# Interface substitutions in a minibinder against an Oscillospiraceae Smr/MutS family protein

Target, an Smr/MutS family protein from Oscillospiraceae (possibly a single domain): MRFKREGPVAVVDLHGVYEREARMLLEGWLNQAPEEVQELRVIHGYQRGTVLRDMVREEFAHPRVAVVLPSLNPGETRLLLRNPGKEKRTGPQTHGKKRGR

Starting design, a 92-residue minibinder: SLRQLRRLREYLREQIAELREQIERASADGIEEVERNLDRAEGTGEEALDEIEEAAGDDENLRRRIASVREEYEEAIARLYAKLEERRRRLQ

The site centres on target strand residues V67, L69, P70, R78 and L80, with loop residues Q38, L72 and N83 nearby. Binder helix 1 supplies most of the starting interface, including salt bridges from R7 to target E39 and from E14 to target R78. On helix 2, T44 rests against target P70 and I52 against target V67.

All structures and outcomes here are computed; none of the binders has been made or tested. Each round modifies the incumbent, the best design so far.

## Round 1: L8Y

L8Y is expected to weaken the complex greatly. Binder L8, on helix 1, lies against target L69, whereas the tyrosine variant has no reliable placement on the target. The larger ring and its hydroxyl may fit poorly on this nonpolar patch.

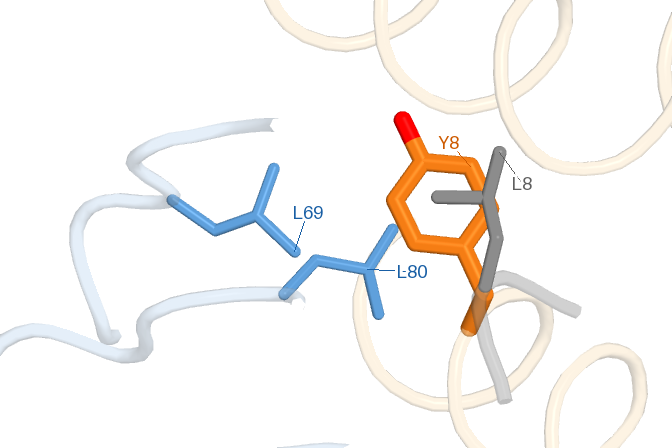
L8Y near target L69 and L80, with the old side chain gray, the new one orange and target residues blue. These views use one predicted model apiece and draw its polar contacts as dashes; the text follows the consensus of the predictions, so the two can differ.

## Round 2: L8N+E18K

L8N+E18K probably leaves the binder much less tightly bound, by prediction. The original residues contact target L69 and L72, respectively, and the variant's position is uncertain. Losing a hydrophobic side chain is a plausible cost, but the charge reversal could also contribute.

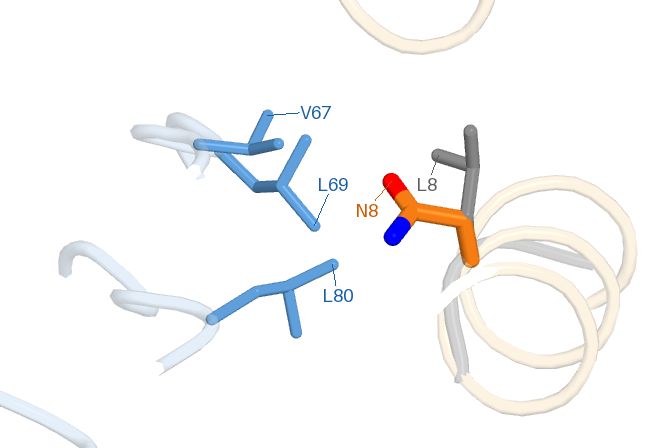
L8N, overlaid on the earlier design's pose, with target V67, L69 and L80.

## Round 3: Q4A+Y11F+T44Y

In the Q4A+Y11F+T44Y variant, the binder's predicted hold is far weaker, and no dependable arrangement emerges. The first two substitutions remove groups that hydrogen-bond to the target backbone at L81 and P70, while the third adds bulk beside P70. Their effects cannot be separated.

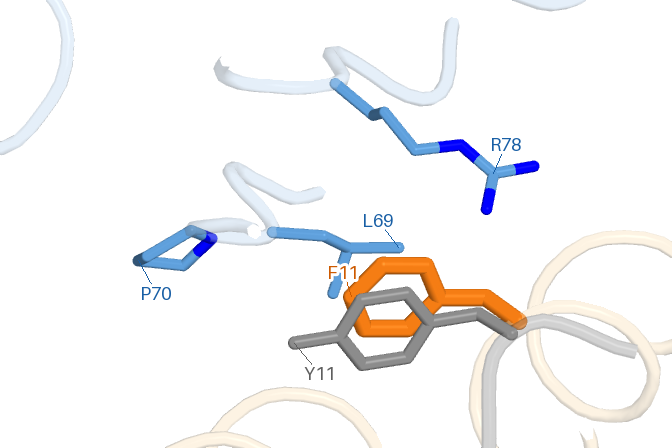
Y11F beside target L69, P70 and R78.

## Round 4: Q4V

Q4V is expected to strengthen the complex greatly. This helix 1 position trades a hydrogen bond to the target's L81 backbone for packing against target A66, L80 and R82. Binder R3 also gains a hydrogen bond to the target's E35 backbone. A compact nonpolar side chain appears to suit this spot well enough to offset the new proximity of binder R3 and R7 to like-charged target R64 and R78. Q4V becomes the incumbent.

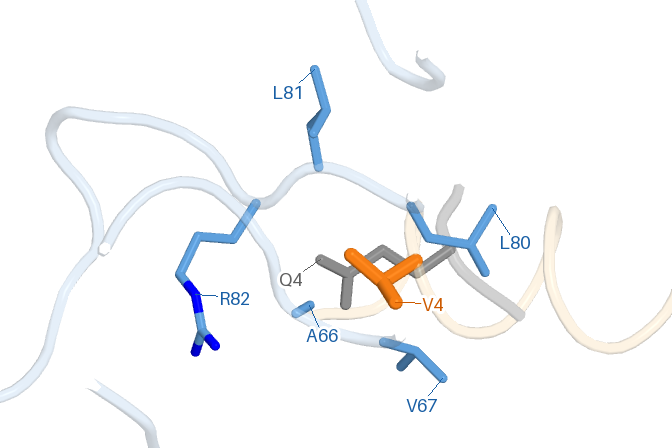
Q4V among target A66, V67, L80, L81 and R82.

## Round 5: R7Y

R7Y leaves the binder much less tightly bound in the prediction, with no trustworthy pose. Binder R7 forms a salt bridge with target E39, hydrogen-bonds to Q38 and lies along Q38 and L80. Tyrosine cannot supply the charge pairing, which may matter more than relieving repulsion from target R78.

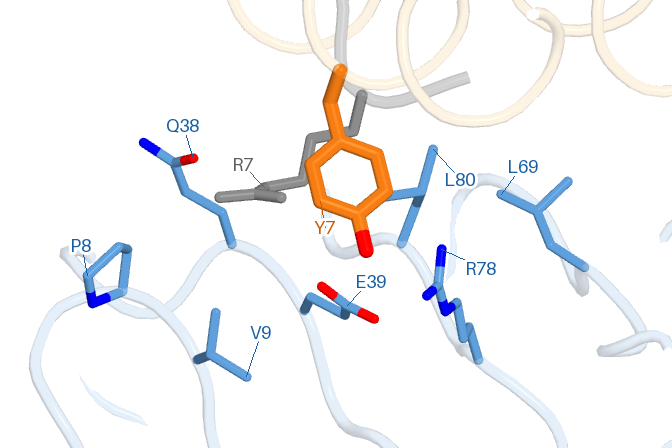
R7Y with target Q38, E39, R78, L80 and their neighbours.

## Round 6: L8M+Q15F

In the L8M+Q15F variant, the modelled hold is far weaker. Binder M8 keeps target L69 and adds V67, while F15 meets target L72 as the glutamine does. These contacts do not explain the decline.

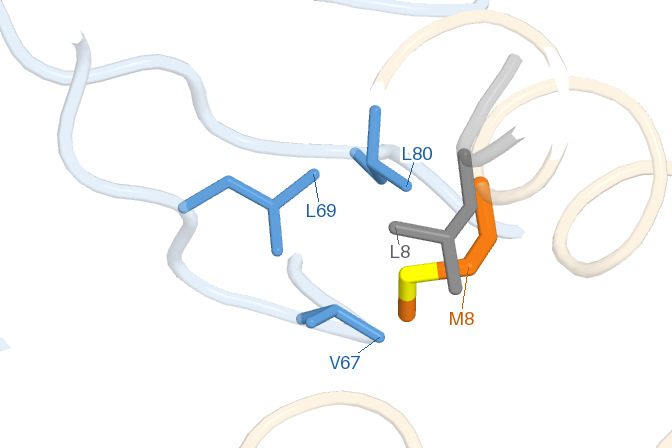
L8M beside target V67, L69 and L80.

## Round 7: L8V

L8V is expected to weaken the complex sharply. Valine contacts target V67 instead of L69, binder V4 loses target L80, and binder R3 loses its hydrogen bond to target E35. Leucine's length and shape may help seat this end of helix 1, so hydrophobicity alone seems insufficient.

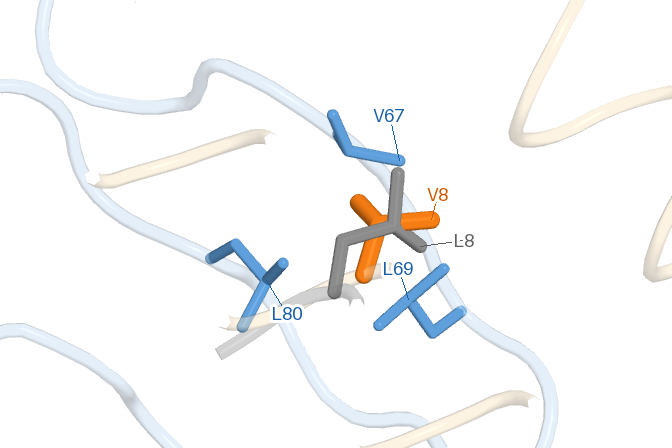
L8V with target V67, L69 and L80.

## Round 8: E51M+A55I

E51M+A55I probably leaves the binder less tightly bound, as modelled. On helix 2, M51 settles against target V67, which the glutamate only grazes, and I55 makes a new contact with target A66. Binder I52 loses V67, however, so the added packing may partly displace what the incumbent already has.

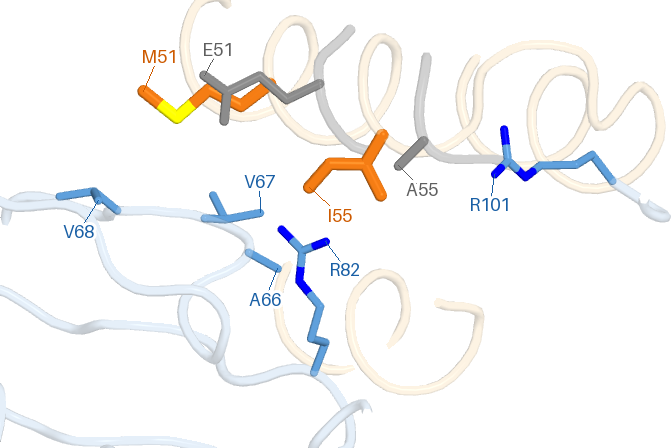
E51M+A55I near target A66, V67, V68, R82 and R101.

## Round 9: V4A+R40E+E51R

In the V4A+R40E+E51R variant, the computed hold is far weaker and the binder shifts. Binder A4 only brushes target L80, giving up valine's packing on A66, L80 and R82. On helix 2, E40 gains a marginal contact with target R57, and R51 has no lasting partner. Shortening position 4 is a plausible cause, though it is not isolated.

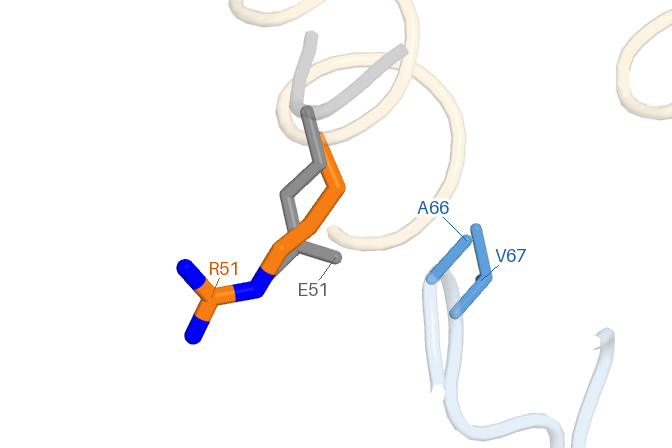
E51R beside target A66 and V67.

## Round 10: Y11D+E18M

Y11D+E18M is expected to weaken the complex severely, and the variant cannot be placed with confidence. Binder Y11 covers target L69, P70 and R78, and E18 meets target L72. A short, charged aspartate is likely a poor replacement for the ring, although M18 may share responsibility.

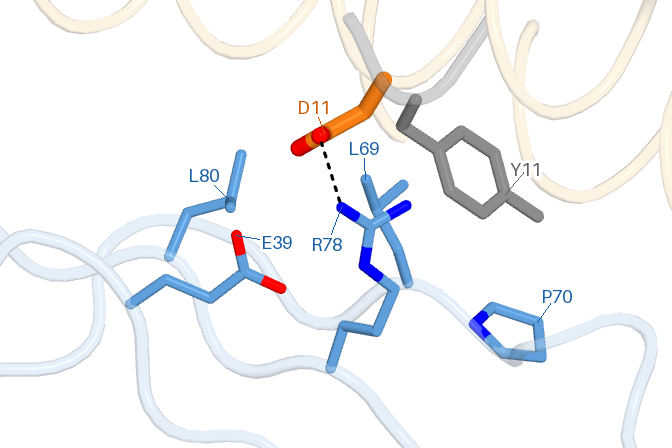
Y11D among target E39, L69, P70, R78 and L80.

## Round 11: Y11I+E21R

Y11I+E21R probably leaves the binder more tightly bound, by prediction. Isoleucine gives up tyrosine's packing and backbone hydrogen bond at target P70, keeps L69 and R78, and adds L80. Binder L8 moves from target L69 to L80, while binder R7 stops packing against target Q38 and L80. Neither residue at position 21 makes steady contact, so hydrophobic repacking is the likelier explanation, but it is unproven. Both substitutions join Q4V in the incumbent.

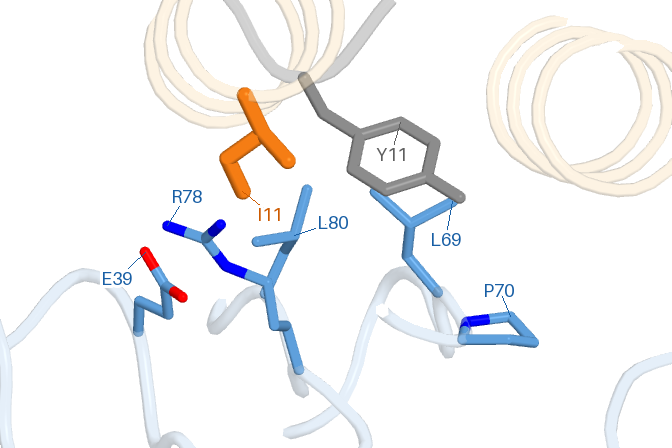
Y11I with target E39, L69, P70, R78 and L80.

## Round 12: E47Q+A48I+E51R

In the E47Q+A48I+E51R variant, the predicted hold is weaker. Binder I48 sits against target V67 and L69, which alanine scarcely reaches, but positions 47 and 51 lose their light contacts, including those with target R99 and H95. Removing two acids and adding an arginine near the target's basic C-terminal tail may outweigh the new packing.

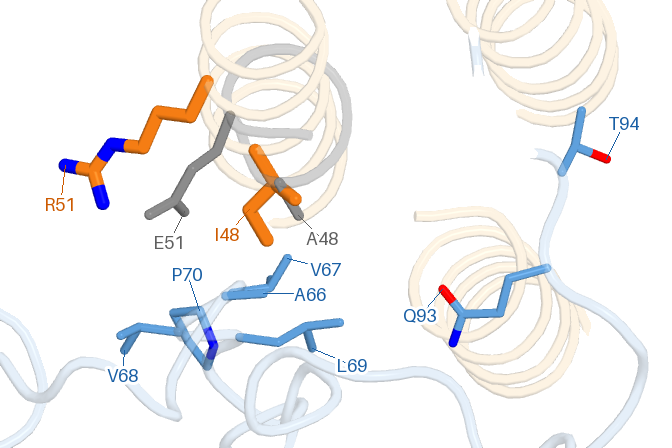
A48I+E51R near target A66 through P70, Q93 and T94.

## Round 13: L8V+E47Y+E51L

L8V+E47Y+E51L is expected to weaken the complex greatly. Binder Y47 hydrogen-bonds to target T94 and lies against T94 and H95, while L51 finds no stable contact. Position 8 exchanges target L80 for V67, binder V4 loses target R82, and binder R3 loses target E35. This resembles the effect of L8V alone, so the helix 2 substitutions are hard to judge.

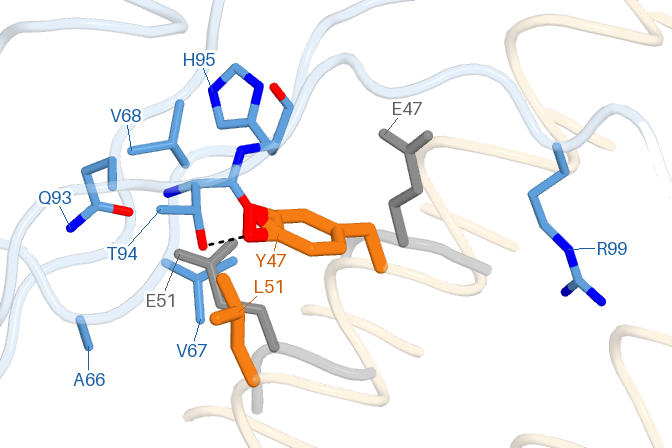
E47Y+E51L with target V67, T94, H95, R99 and nearby residues.

## Round 14: R40F+E47D+E51V

R40F+E47D+E51V leaves the binder more tightly bound in the prediction. Helix 2 positions that previously make little or no contact now engage the target's tail. Binder F40 lies against target P70, R99 and R101. Binder D47 forms a salt bridge with target R99, hydrogen-bonds to the K97 backbone and contacts G96, while binder V51 meets target T94. Binder N37 and the G43 backbone add hydrogen bonds to target R101 and R99, respectively.

An aromatic face and a short acid plausibly complement this arginine-rich segment, though no single substitution can take the credit. All three enter the incumbent.

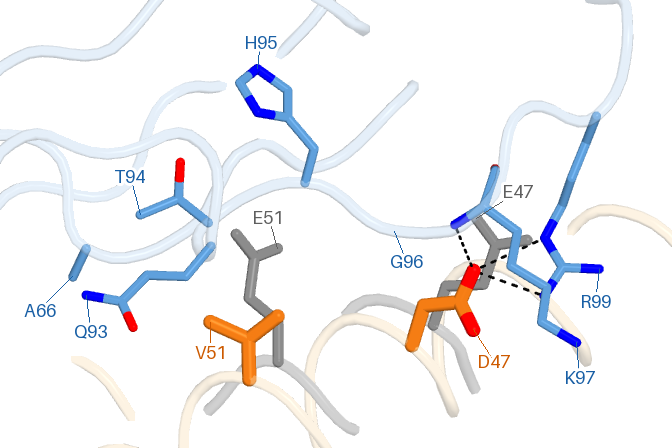
E47D+E51V with target A66, Q93 through K97, and R99.

## Round 15: R7T+I11S

In the R7T+I11S variant, the modelled hold is far weaker. Binder T7 contacts target L80 but lacks the salt bridge to E39, and S11 only skims the surface that isoleucine covers at target L69, R78 and L80. A new salt bridge from binder E14 to target R41 apparently cannot compensate.

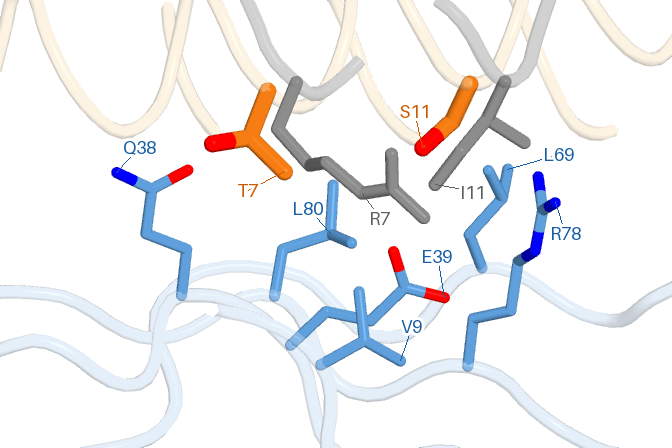
R7T+I11S among target V9, Q38, E39, L69, R78 and L80.

## Round 16: R3Q+F40E

R3Q+F40E is expected to weaken the complex. Binder Q3 hydrogen-bonds to target Q38 and the L81 backbone but lacks arginine's bonds to E35 and N83. Binder E40 loses the ring's packing, and the polar links from binder N37, G43 and D47 to target R101 and R99 disappear. This suggests that the tail needs a surface to rest on at position 40, which opposite charge does not replace.

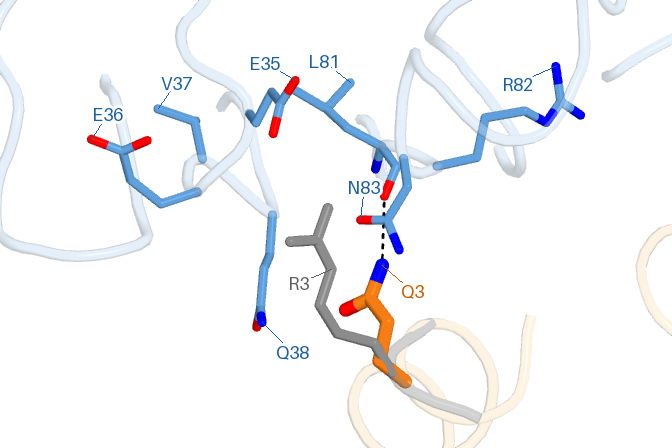
R3Q beside target E35 through Q38 and L81 through N83.

## Round 17: R3Y+E18D+D47Q

R3Y+E18D+D47Q probably leaves the binder much less tightly bound, as computed. Binder Y3 rests against target Q38, N83 and K86 without arginine's hydrogen bonds. The shorter D18 hardly reaches target L72, and Q47 loses the tail contacts, including the salt bridge to target R99. Losses on both helices may add together.

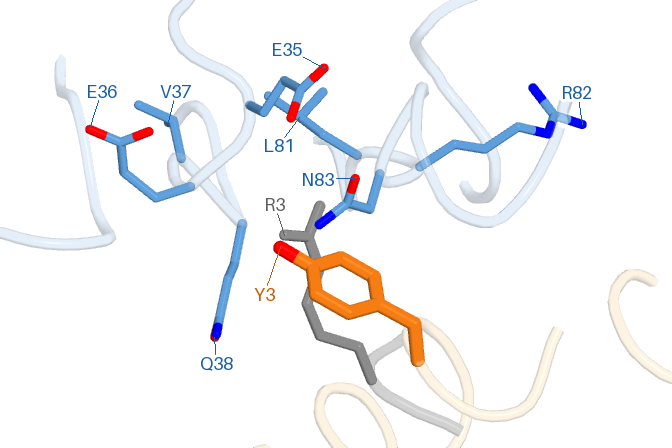
R3Y with target E35 through Q38 and L81 through N83.

## Round 18: V4I+I11Y

In the V4I+I11Y variant, the predicted hold is weaker. Binder I4 keeps target A66 and R82, and Y11 recovers the hydrogen bond to the target's P70 backbone, but both lose L80. Binder R7 regains target Q38 and L80, while binder R3 loses target E35. The smaller pair of side chains may fit better around L80.

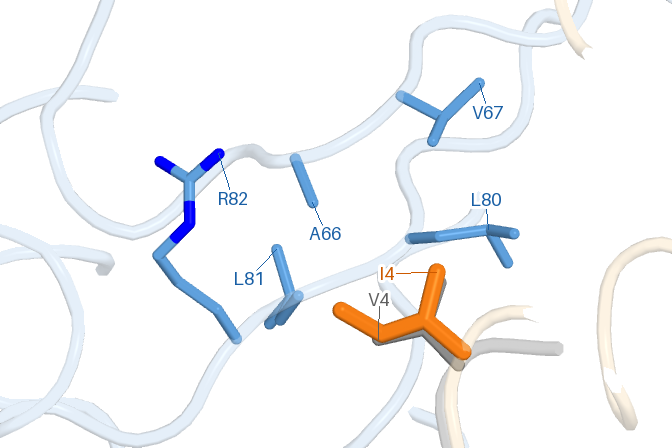
V4I among target A66, V67, L80, L81 and R82.

## The resulting design: Q4V+Y11I+E21R+R40F+E47D+E51V

The best design overall is the incumbent from round 14. It is predicted to bind far better than the starting design, and its interface is modelled with confidence.

Final sequence: SLRVLRRLREILREQIAELRRQIERASADGIEEVERNLDFAEGTGEDALDVIEEAAGDDENLRRRIASVREEYEEAIARLYAKLEERRRRLQ

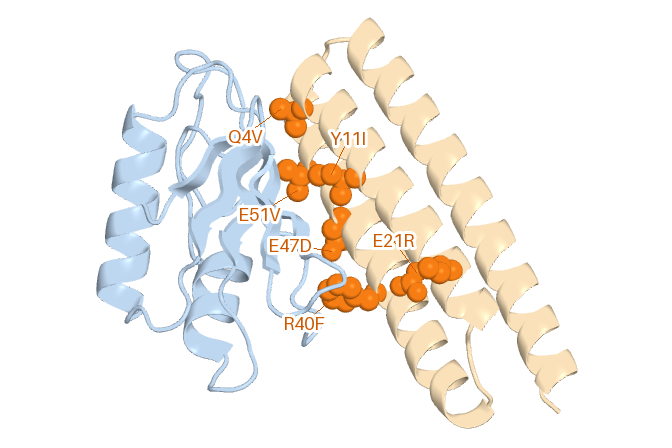
The whole final complex, with the target pale blue, the binder pale orange and the side chains that differ from the start as orange spheres.

## What this target wants from a binder

On helix 1, the predictions favor closely fitted aliphatic side chains around target L80: valine at position 4, leucine at 8 and isoleucine at 11. Single substitutions support the choices at 4 and 8, while the evidence at 11 comes from combinations. The favored designs also keep binder R3 for hydrogen bonds, R7 and E14 for salt bridges to target E39 and R78, and Q15, E18 and L19 around target L72.

On helix 2, the predictions favor an aromatic residue at 40, a short acid at 47 and a small nonpolar residue at 51, as a set that engages the target's tail. Binder T44 and I52 maintain contact with target P70 and V67. Binder R21 is carried along without a demonstrated role.

The predictions argue against replacing binder L8 or R7 and, less directly, against alanine at 4, small polar residues at 11, arginine at 51 and loss of the acid at 47. An added contact does not guarantee better predicted binding, so each substitution should also be judged by what its neighbours lose.